Researcher: A tryptophan on a helix, with two phenylalanines for company, marks this site on a flavoprotein from Bacillaceae.

The target sequence is: MSGFQEFLDEFLSSWRRSSIDELKSYISESYQAREVTSQSEVYDFHYEESIQGWEQAFHAFEKDGTVWVLEQVAVTPLRRNEMLAIIHASIKVDGEQSETGNVFFDTFRKGVQGNWKLVRSYIEAGVPIRNMSLLHNKAGND

The starting minibinder, 63 residues long, is: MKKFYPQGMQIPKDFLKSLIKRVNGLDEDEVDEIVESIFAKAEEDNNPSIIIDVIKKLLKKLK

This is the structural model for those sequences.
């Protein structure tokens, strides 16, 4: 657990810094994801689309006054060498909080070298911030 | 119809959409067209920062 938590802190720090090179280094080339949009449309995507999405977002966030608001909601073991992290993600622009955010259900796998990488995500996008608070409170896991 | 923007770009897209609705009082189809136009310009210019610039402009109007 503590080794994974140290890794997760660095993963989130790379995201907060909008550091594509660091964040990319934590994503497996076999990464698979499903995202549900604010209009309930389901999209499956893989590594290349994921990196392109992060590159675009991090480029946009070069603007002054734009920051990621990231909260680790839960961490739980799934199976041998796999950990689930639930992350609430939103943004502030010039001090103004976005009205919605994403809920990431991220699975990380520990490699043979002892290193952790993101291998799967399920993502709920466009979640109103008030419902993210309710989800966090309802999770009840600490 | 709008394009899918994985992960990190979906958050500012949804924020932009919400702000356009609040500032302009437009219906969903009208908002979607405007958002797609802004994203198309950002893609044409290879400059996703345009999305944030528009958000900042809309935030000023709401104040």
């Amino acid at each position: 657990m503590s080794g994974f938590q140290e890794f997760l802190d660095e993963f989130l720090s790379s995201w907060r810094r909008s550091s594509i090179d660091e964040l990319k280094s934590y994503i497996s080339e076999s990464y698979q994801a499903r995202e549900v949009t604010s209009q309930s449309e389901v999209y499956d995507f893989h590594y290349e689309e994921s990196i392109q999405g992060w590159e675009q977002a991090f480029h946009a966030f070069e603007k002054d006054g734009t920051v990621w608001v990231l909260e680790q909601v839960a961490v739980t073991p799934l199976r041998r060498n796999e950990m689930l992290a639930i992350i609430h993600a939103s943004i502030k622009v010039d001090g103004e909080q976005s009205e919605t955010g994403n809920v990431f259900f991220d699975t990380f796998r520990k490699g043979v070298q002892g290193n952790w990488k993101l291998v799967r995500s399920y993502i709920e996008a466009g979640v109103p911030i008030r419902n993210m608070s309710l989800l966090h409170n309802k999770a009840g896991n600490d | 119809m709008k394009k899918f923007y994985p992960q990190g770009m979906q958050i500012p897209k949804d924020f932009l959409k919400s702000l356009i609705k609040r500032v302009n009082g437009l219906d969903e189809d009208e908002v979607d067209e405007i958002v797609e136009s802004i994203f198309a310009k950002a893609e044409e210019d290879n400059n996703p920062s345009i999305i944030i610039d528009v958000i900042k402009k809309l935030l000023k109007k709401l104040k």

How do they fit together?

Modeller: Every structure and outcome here is computed from a model of the interface, not measured. The binder's opening loop places Gln7 against that tryptophan, the target's Trp54. Binder helix 1 runs along the target strand bearing Ile91 and Val93, while helix 3 reaches from the target's His59 to its Glu96.

Researcher: What does R22K do in helix 1?

Modeller: It is predicted to be tolerated. Lysine keeps arginine's positive charge and its salt bridge to the target's Glu99, although binder Ser18 loses a hydrogen bond to that residue. With no gain, the starting design stays.

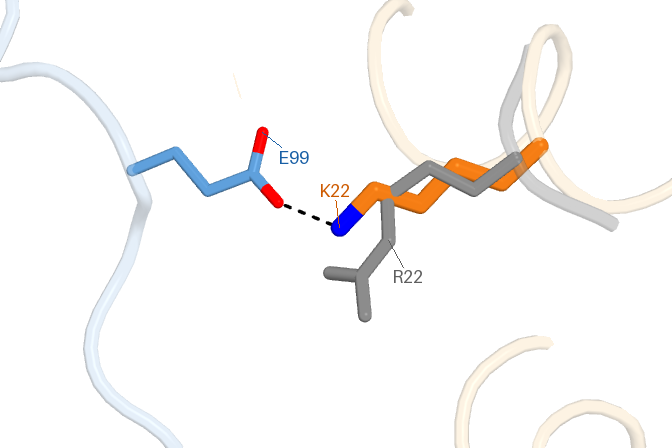
R22K beside the target's Glu99, with the old side chain gray, the new one orange and target residues blue. Each close-up shows one of several predicted models, with close polar atoms joined by dashes; the description keeps to bonds found in a majority of the models.

Researcher: And S49M, in helix 3?

Modeller: That design outperforms the start in silico and becomes the best design so far. Serine hydrogen-bonds to the backbone of the target's His59 and touches Lys63. Methionine gives up the bond but lies across His59, Ala60, Glu62 and Lys63, and this broader packing probably explains the gain.

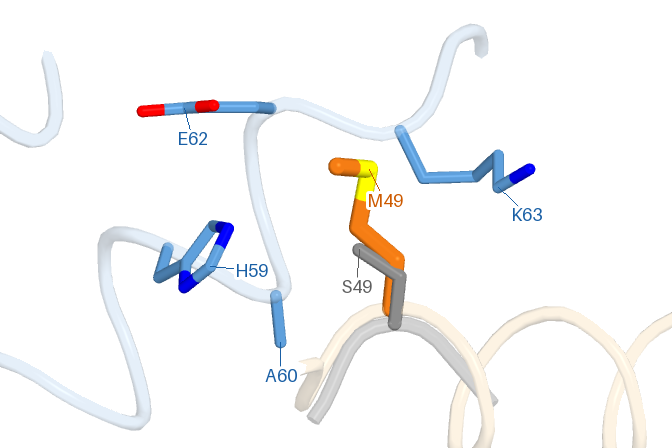
S49M with the target's His59, Ala60, Glu62 and Lys63.

Researcher: How does D14G fare in helix 1?

Modeller: It is predicted to be damaging, so Asp14 stays. Aspartate hydrogen-bonds to the target's Ser38 and the backbone of Gly126, whereas glycine only grazes Thr100. Losing those bonds is the likely cost, and glycine may also loosen the helix.

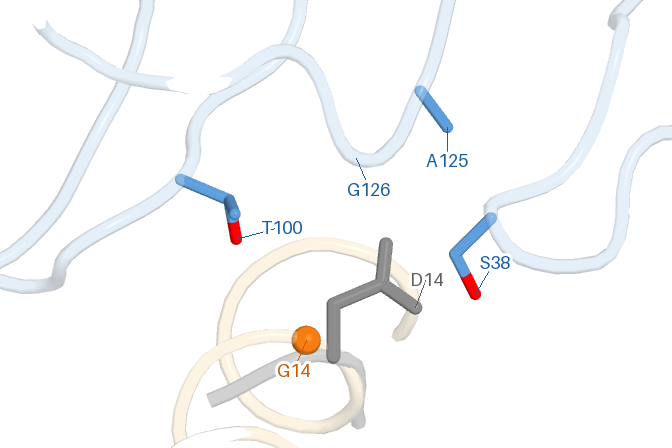
D14G with the target's Ser38, Thr100, Ala125 and Gly126.

Researcher: What about the loop mutations P6G, Q7Y and N46D, together with M49S?

Modeller: The combination underperforms badly in silico and is dropped. Gly6 loses proline's contact with the target's Phe45. Tyr7 still meets the target's aromatic rings, without glutamine's side-chain hydrogen bonds, and may be too bulky there. Asp46 makes no lasting contact, and Ser49 touches only the target's Lys63. No single mutation can take the blame.

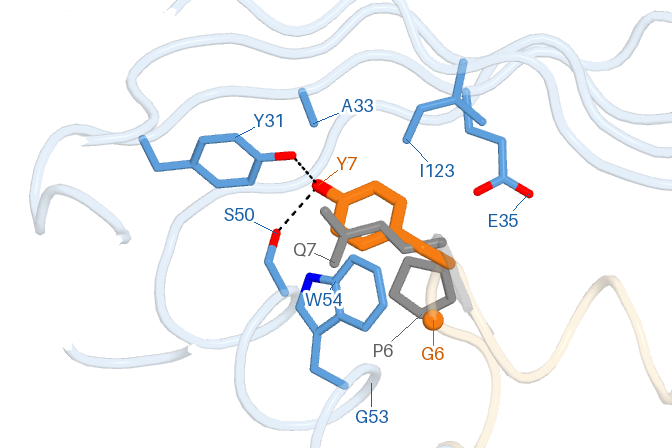
Q7Y and P6G with target residues including Tyr31, Ser50, Gly53 and Trp54.

Researcher: Suppose F4M, Q10E, M49W and K56N come together.

Modeller: They are predicted to be severely damaging, and none is kept. The binder has no reliable placement, so its new contacts are unknown. The mutations remove the Phe4 ring that rests on the target's Tyr43 and Phe45, and the Lys56 charge that pairs with the target's Asp94, but their effects cannot be separated.

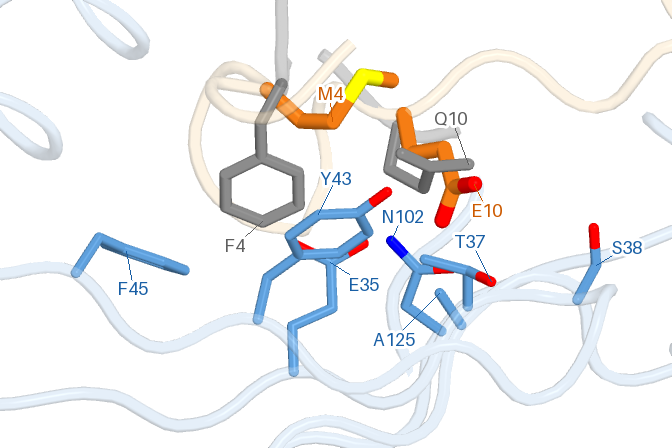
Q10E and F4M with target residues including Thr37, Tyr43, Phe45 and Ala125.

Researcher: What happens with F15M in helix 1?

Modeller: It is predicted to be tolerated, without displacing Phe15. Both hydrophobic side chains cover the target's Val93 and Ser98, with methionine trading Ile91 for Glu96. Elsewhere, binder Gln10 gains a hydrogen bond while Gln7 loses some, so the changes may offset each other.

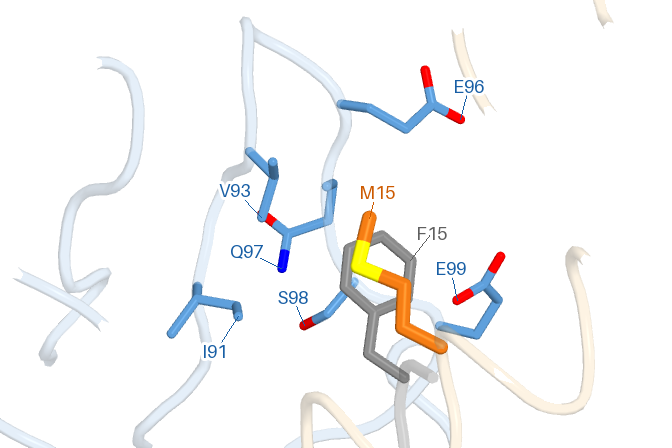
F15M with target residues including Ile91, Val93, Glu96 and Ser98.

Researcher: And N47D, in the loop before helix 3?

Modeller: The design comes out about level in silico, and Asn47 stays. Either side chain merely brushes the target's His59, so the added charge seems to have little to act on.

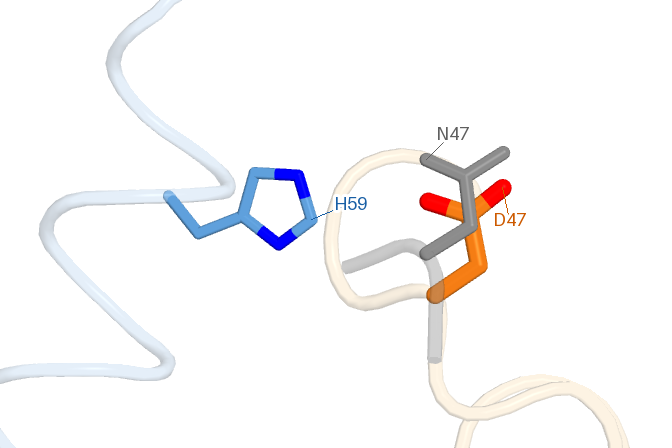
N47D beside the target's His59.

Researcher: How about F4Y, N47L, K56R and L59S?

Modeller: That set is predicted to be highly damaging and is discarded. Tyr4 adds a hydrogen bond to the target's Glu35, Arg56 adds a salt bridge to its Asp64, and Leu47 finds no stable partner. However, Ser59 loses leucine's hydrophobic contact with the target's Val93, and binder Pro48 and Met49 slip off the target's His59. The lost packing may outweigh the polar gains.

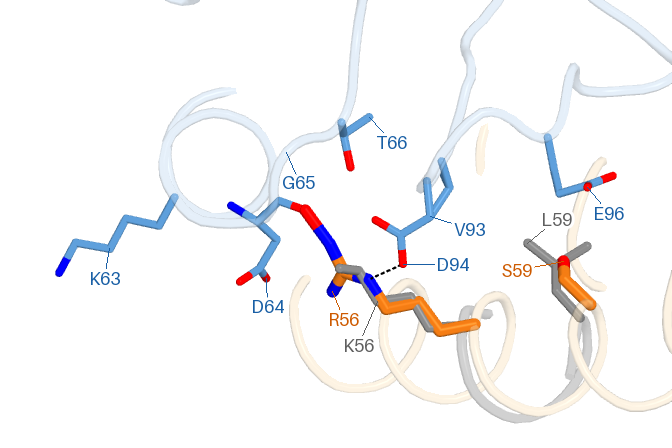
K56R and L59S with target residues including Asp64, Val93, Asp94 and Glu96.

Researcher: What comes of Y5R, Q7P, G8V and L59I?

Modeller: Together they are predicted to be advantageous, and all carry forward. Where glycine hardly reaches, Val8 nestles against the target's Trp54, Ala57, Trp68 and Phe104. Pro7 gives up glutamine's side-chain hydrogen bonds but keeps the aromatic contacts and a backbone bond to the target's Asn102. Arg5, replacing an unengaged tyrosine, pairs with the target's Glu49 and bonds through its backbone to Gln56, toward which binder Phe4 also shifts. Ile59 keeps leucine's contacts. Filling the aromatic pocket plausibly helps, though no mutation is isolated.

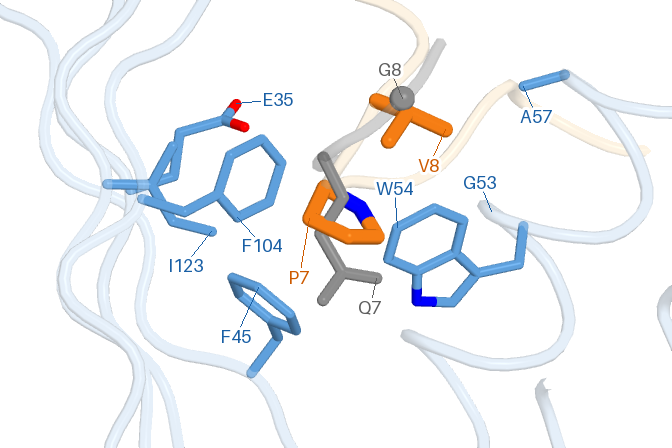
Q7P and G8V with target residues including Phe45, Trp54, Ala57 and Phe104.

Researcher: From there, what does I59R do in helix 3?

Modeller: It underperforms by a wide margin in silico and is not kept. Isoleucine rests against the target's Val93 and Glu96, while the arginine design has no dependable pose. Losing a hydrophobic partner for Val93 is a possible cause.

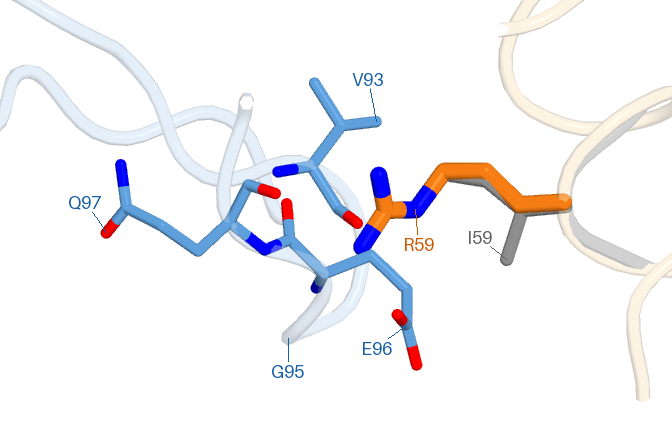
I59R laid onto the earlier design's pose, with the target's Val93, Gly95, Glu96 and Gln97.

Researcher: And I59K?

Modeller: This is also predicted to be severely damaging, so Ile59 stays. Lysine forms a salt bridge with the target's Glu96 and a hydrogen bond to the Val93 backbone, but stops packing against that valine. The binder's opening loop also loses contacts with the target's Gln56 and Glu49. Polar bonds appear to be a poor substitute for hydrophobic cover here.

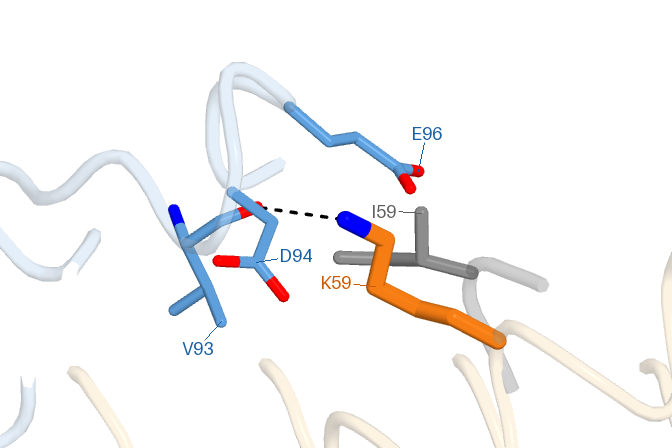
I59K with the target's Val93, Asp94 and Glu96.

Researcher: What about P12I in helix 1?

Modeller: It outperforms the best design so far in silico and is adopted. Proline only skims the target's Ile91, whereas isoleucine reaches Ala57 and Phe61, a nonpolar patch suited to a branched hydrocarbon. That probably helps, as may a new salt bridge from binder Lys56 to the target's Asp64. Meanwhile, binder Met49 loses touch with the target's Glu62.

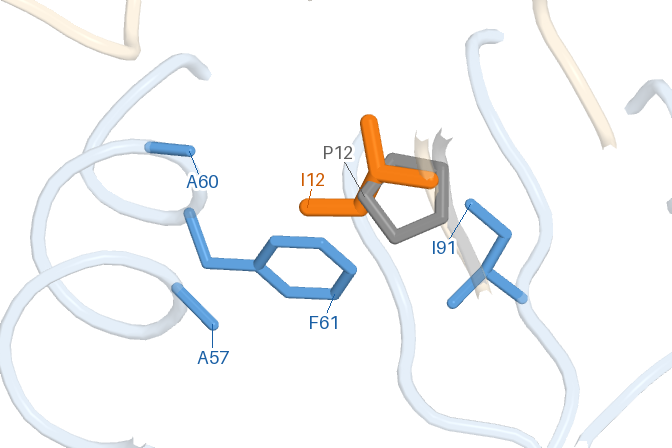
P12I with the target's Ala57, Ala60, Phe61 and Ile91.

Researcher: How does the loop mutation N46H compare?

Modeller: It is predicted to be neutral, and Asn46 remains. Both residues sit at the fringe, scarcely meeting the target's His59, and no other contacts change.

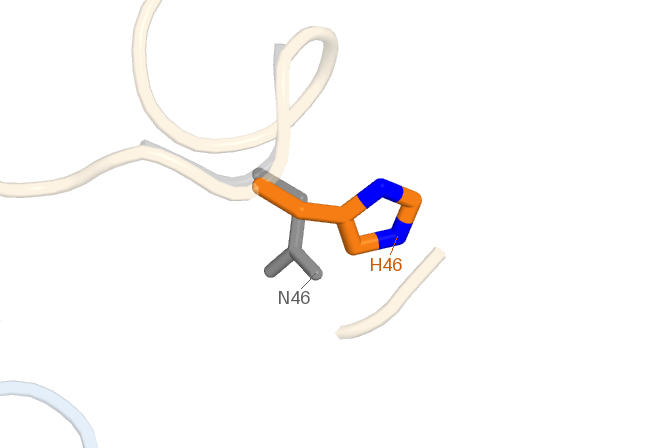
N46H, with no target residue close enough to be drawn.

Researcher: Take F15Y, R22K, N47D and M49S together.

Modeller: They are predicted to be tolerated, but are not adopted. Tyr15 keeps most of phenylalanine's packing and hydrogen-bonds to the backbone of the target's Glu96. Lys22 holds the target's Glu99 but releases Glu96, which pairs with the binder's own Lys63. Asp47 remains peripheral, and Ser49 loses contact with the target's His59. Gains and losses seem to balance.

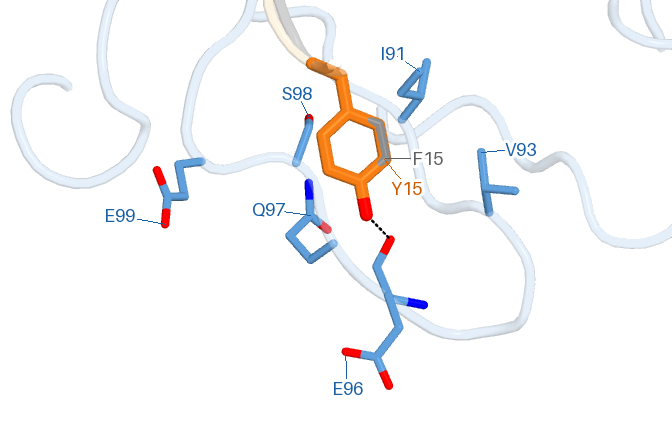
F15Y with target residues including Ile91, Val93, Glu96 and Gln97.

Researcher: And M49S alone?

Modeller: It roughly matches the best design so far in silico, so Met49 stays. Serine exchanges packing on the target's His59 and Ala60 for a hydrogen bond to the His59 backbone. Methionine's earlier advantage seems to depend on context, perhaps because its contact with the target's Glu62 is already gone.

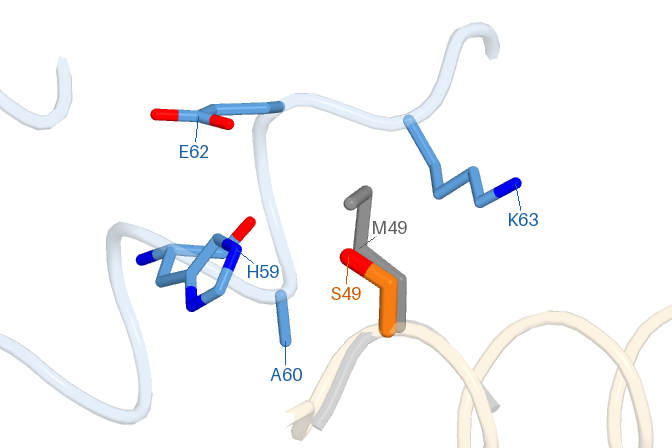
M49S with the target's His59, Ala60, Glu62 and Lys63.

Researcher: What do Q10Y, D53Y, K56R and I59R do?

Modeller: The design underperforms heavily in silico and is set aside. Tyr10 keeps glutamine's contacts, but Tyr53 forfeits the salt bridge to the target's Lys63. Arg56 and Arg59 both pair with the target's acidic loop around Asp94, yet neither covers Val93, and the links to Asp64 vanish. This fits the other results at binder position 59, although the blame may be shared.

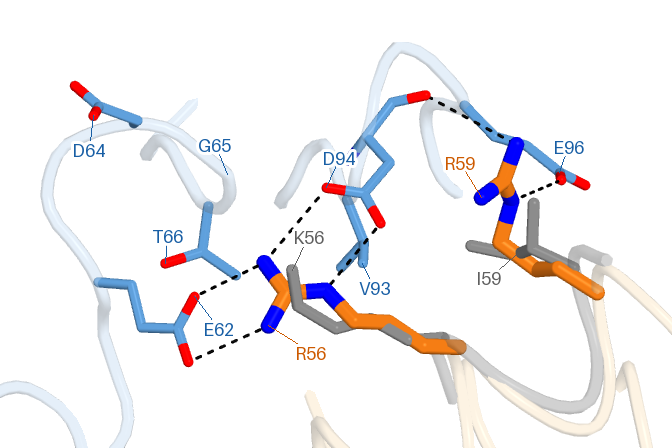
K56R and I59R with target residues including Asp64, Val93, Asp94 and Glu96.

Researcher: And R5Y, V8Y, Q10Y and P48Q?

Modeller: They are predicted to be damaging. Tyr8 hydrogen-bonds to the target's Ser50 and Trp54 but abandons valine's contacts with Trp15, Ala57 and Trp68. Binder Tyr5, Lys3 and Phe4 come away from the target's Gln56. New hydrogen bonds from Tyr10 to the target's Ser38 and from Gln48 to its His59 apparently fail to compensate, though individual effects are unresolved.

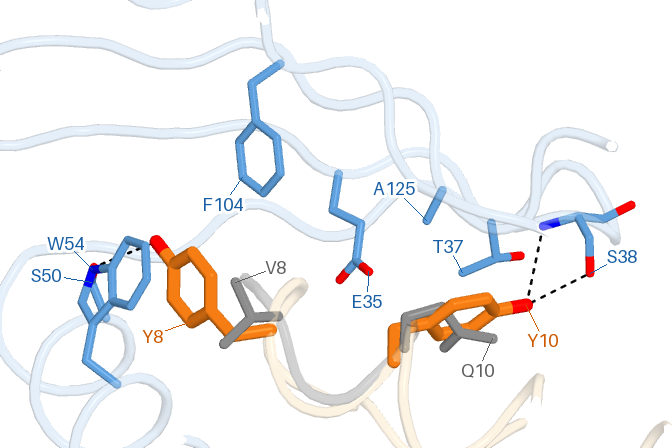
V8Y and Q10Y with target residues including Ser38, Ser50, Trp54 and Phe104.

Researcher: Which design is best overall?

Modeller: The one carrying Y5R, Q7P, G8V, P12I, S49M and L59I, which far outperforms the start in silico.

Its sequence is: MKKFRPPVMQIIKDFLKSLIKRVNGLDEDEVDEIVESIFAKAEEDNNPMIIIDVIKKLIKKLK

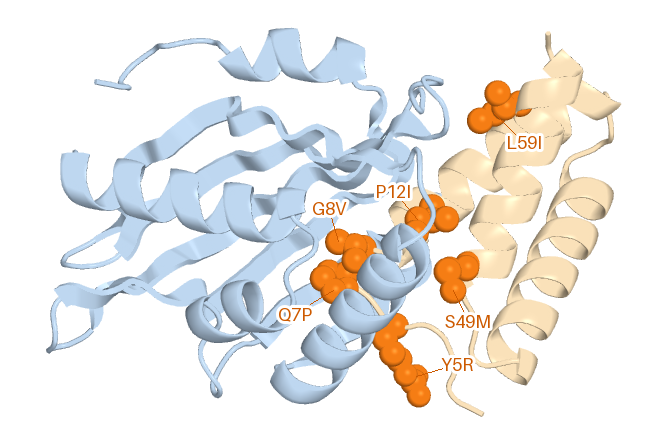
The final complex, with the target pale blue, the binder pale orange and side chains that differ from the start as orange spheres.

Researcher: So what does this target want from a binder?

Modeller: The predictions favor compact nonpolar residues at binder positions 7 and 8 around the target's Trp54, with the preceding backbone bonded to its Gln56. In helix 1, they favor hydrophobic side chains at 11, 12 and 15, against the target's Phe61, Ile91 and Val93, and a hydrogen-bonding aspartate at 14. In helix 3, they favor leucine or isoleucine at 59 over the target's Val93. Complementary charges surround this packing, positive at binder positions 22 and 56 and negative at 53, though their separate worth is untested.

Binder positions 46 and 47 allow some variation, and methionine at 49 helps only in some settings. The predictions argue against glycine at 14 and charged residues at 59, even when these form salt bridges. Less firmly, since the evidence comes from combined mutations, they disfavor serine at 59 and tyrosine at 7 or 8.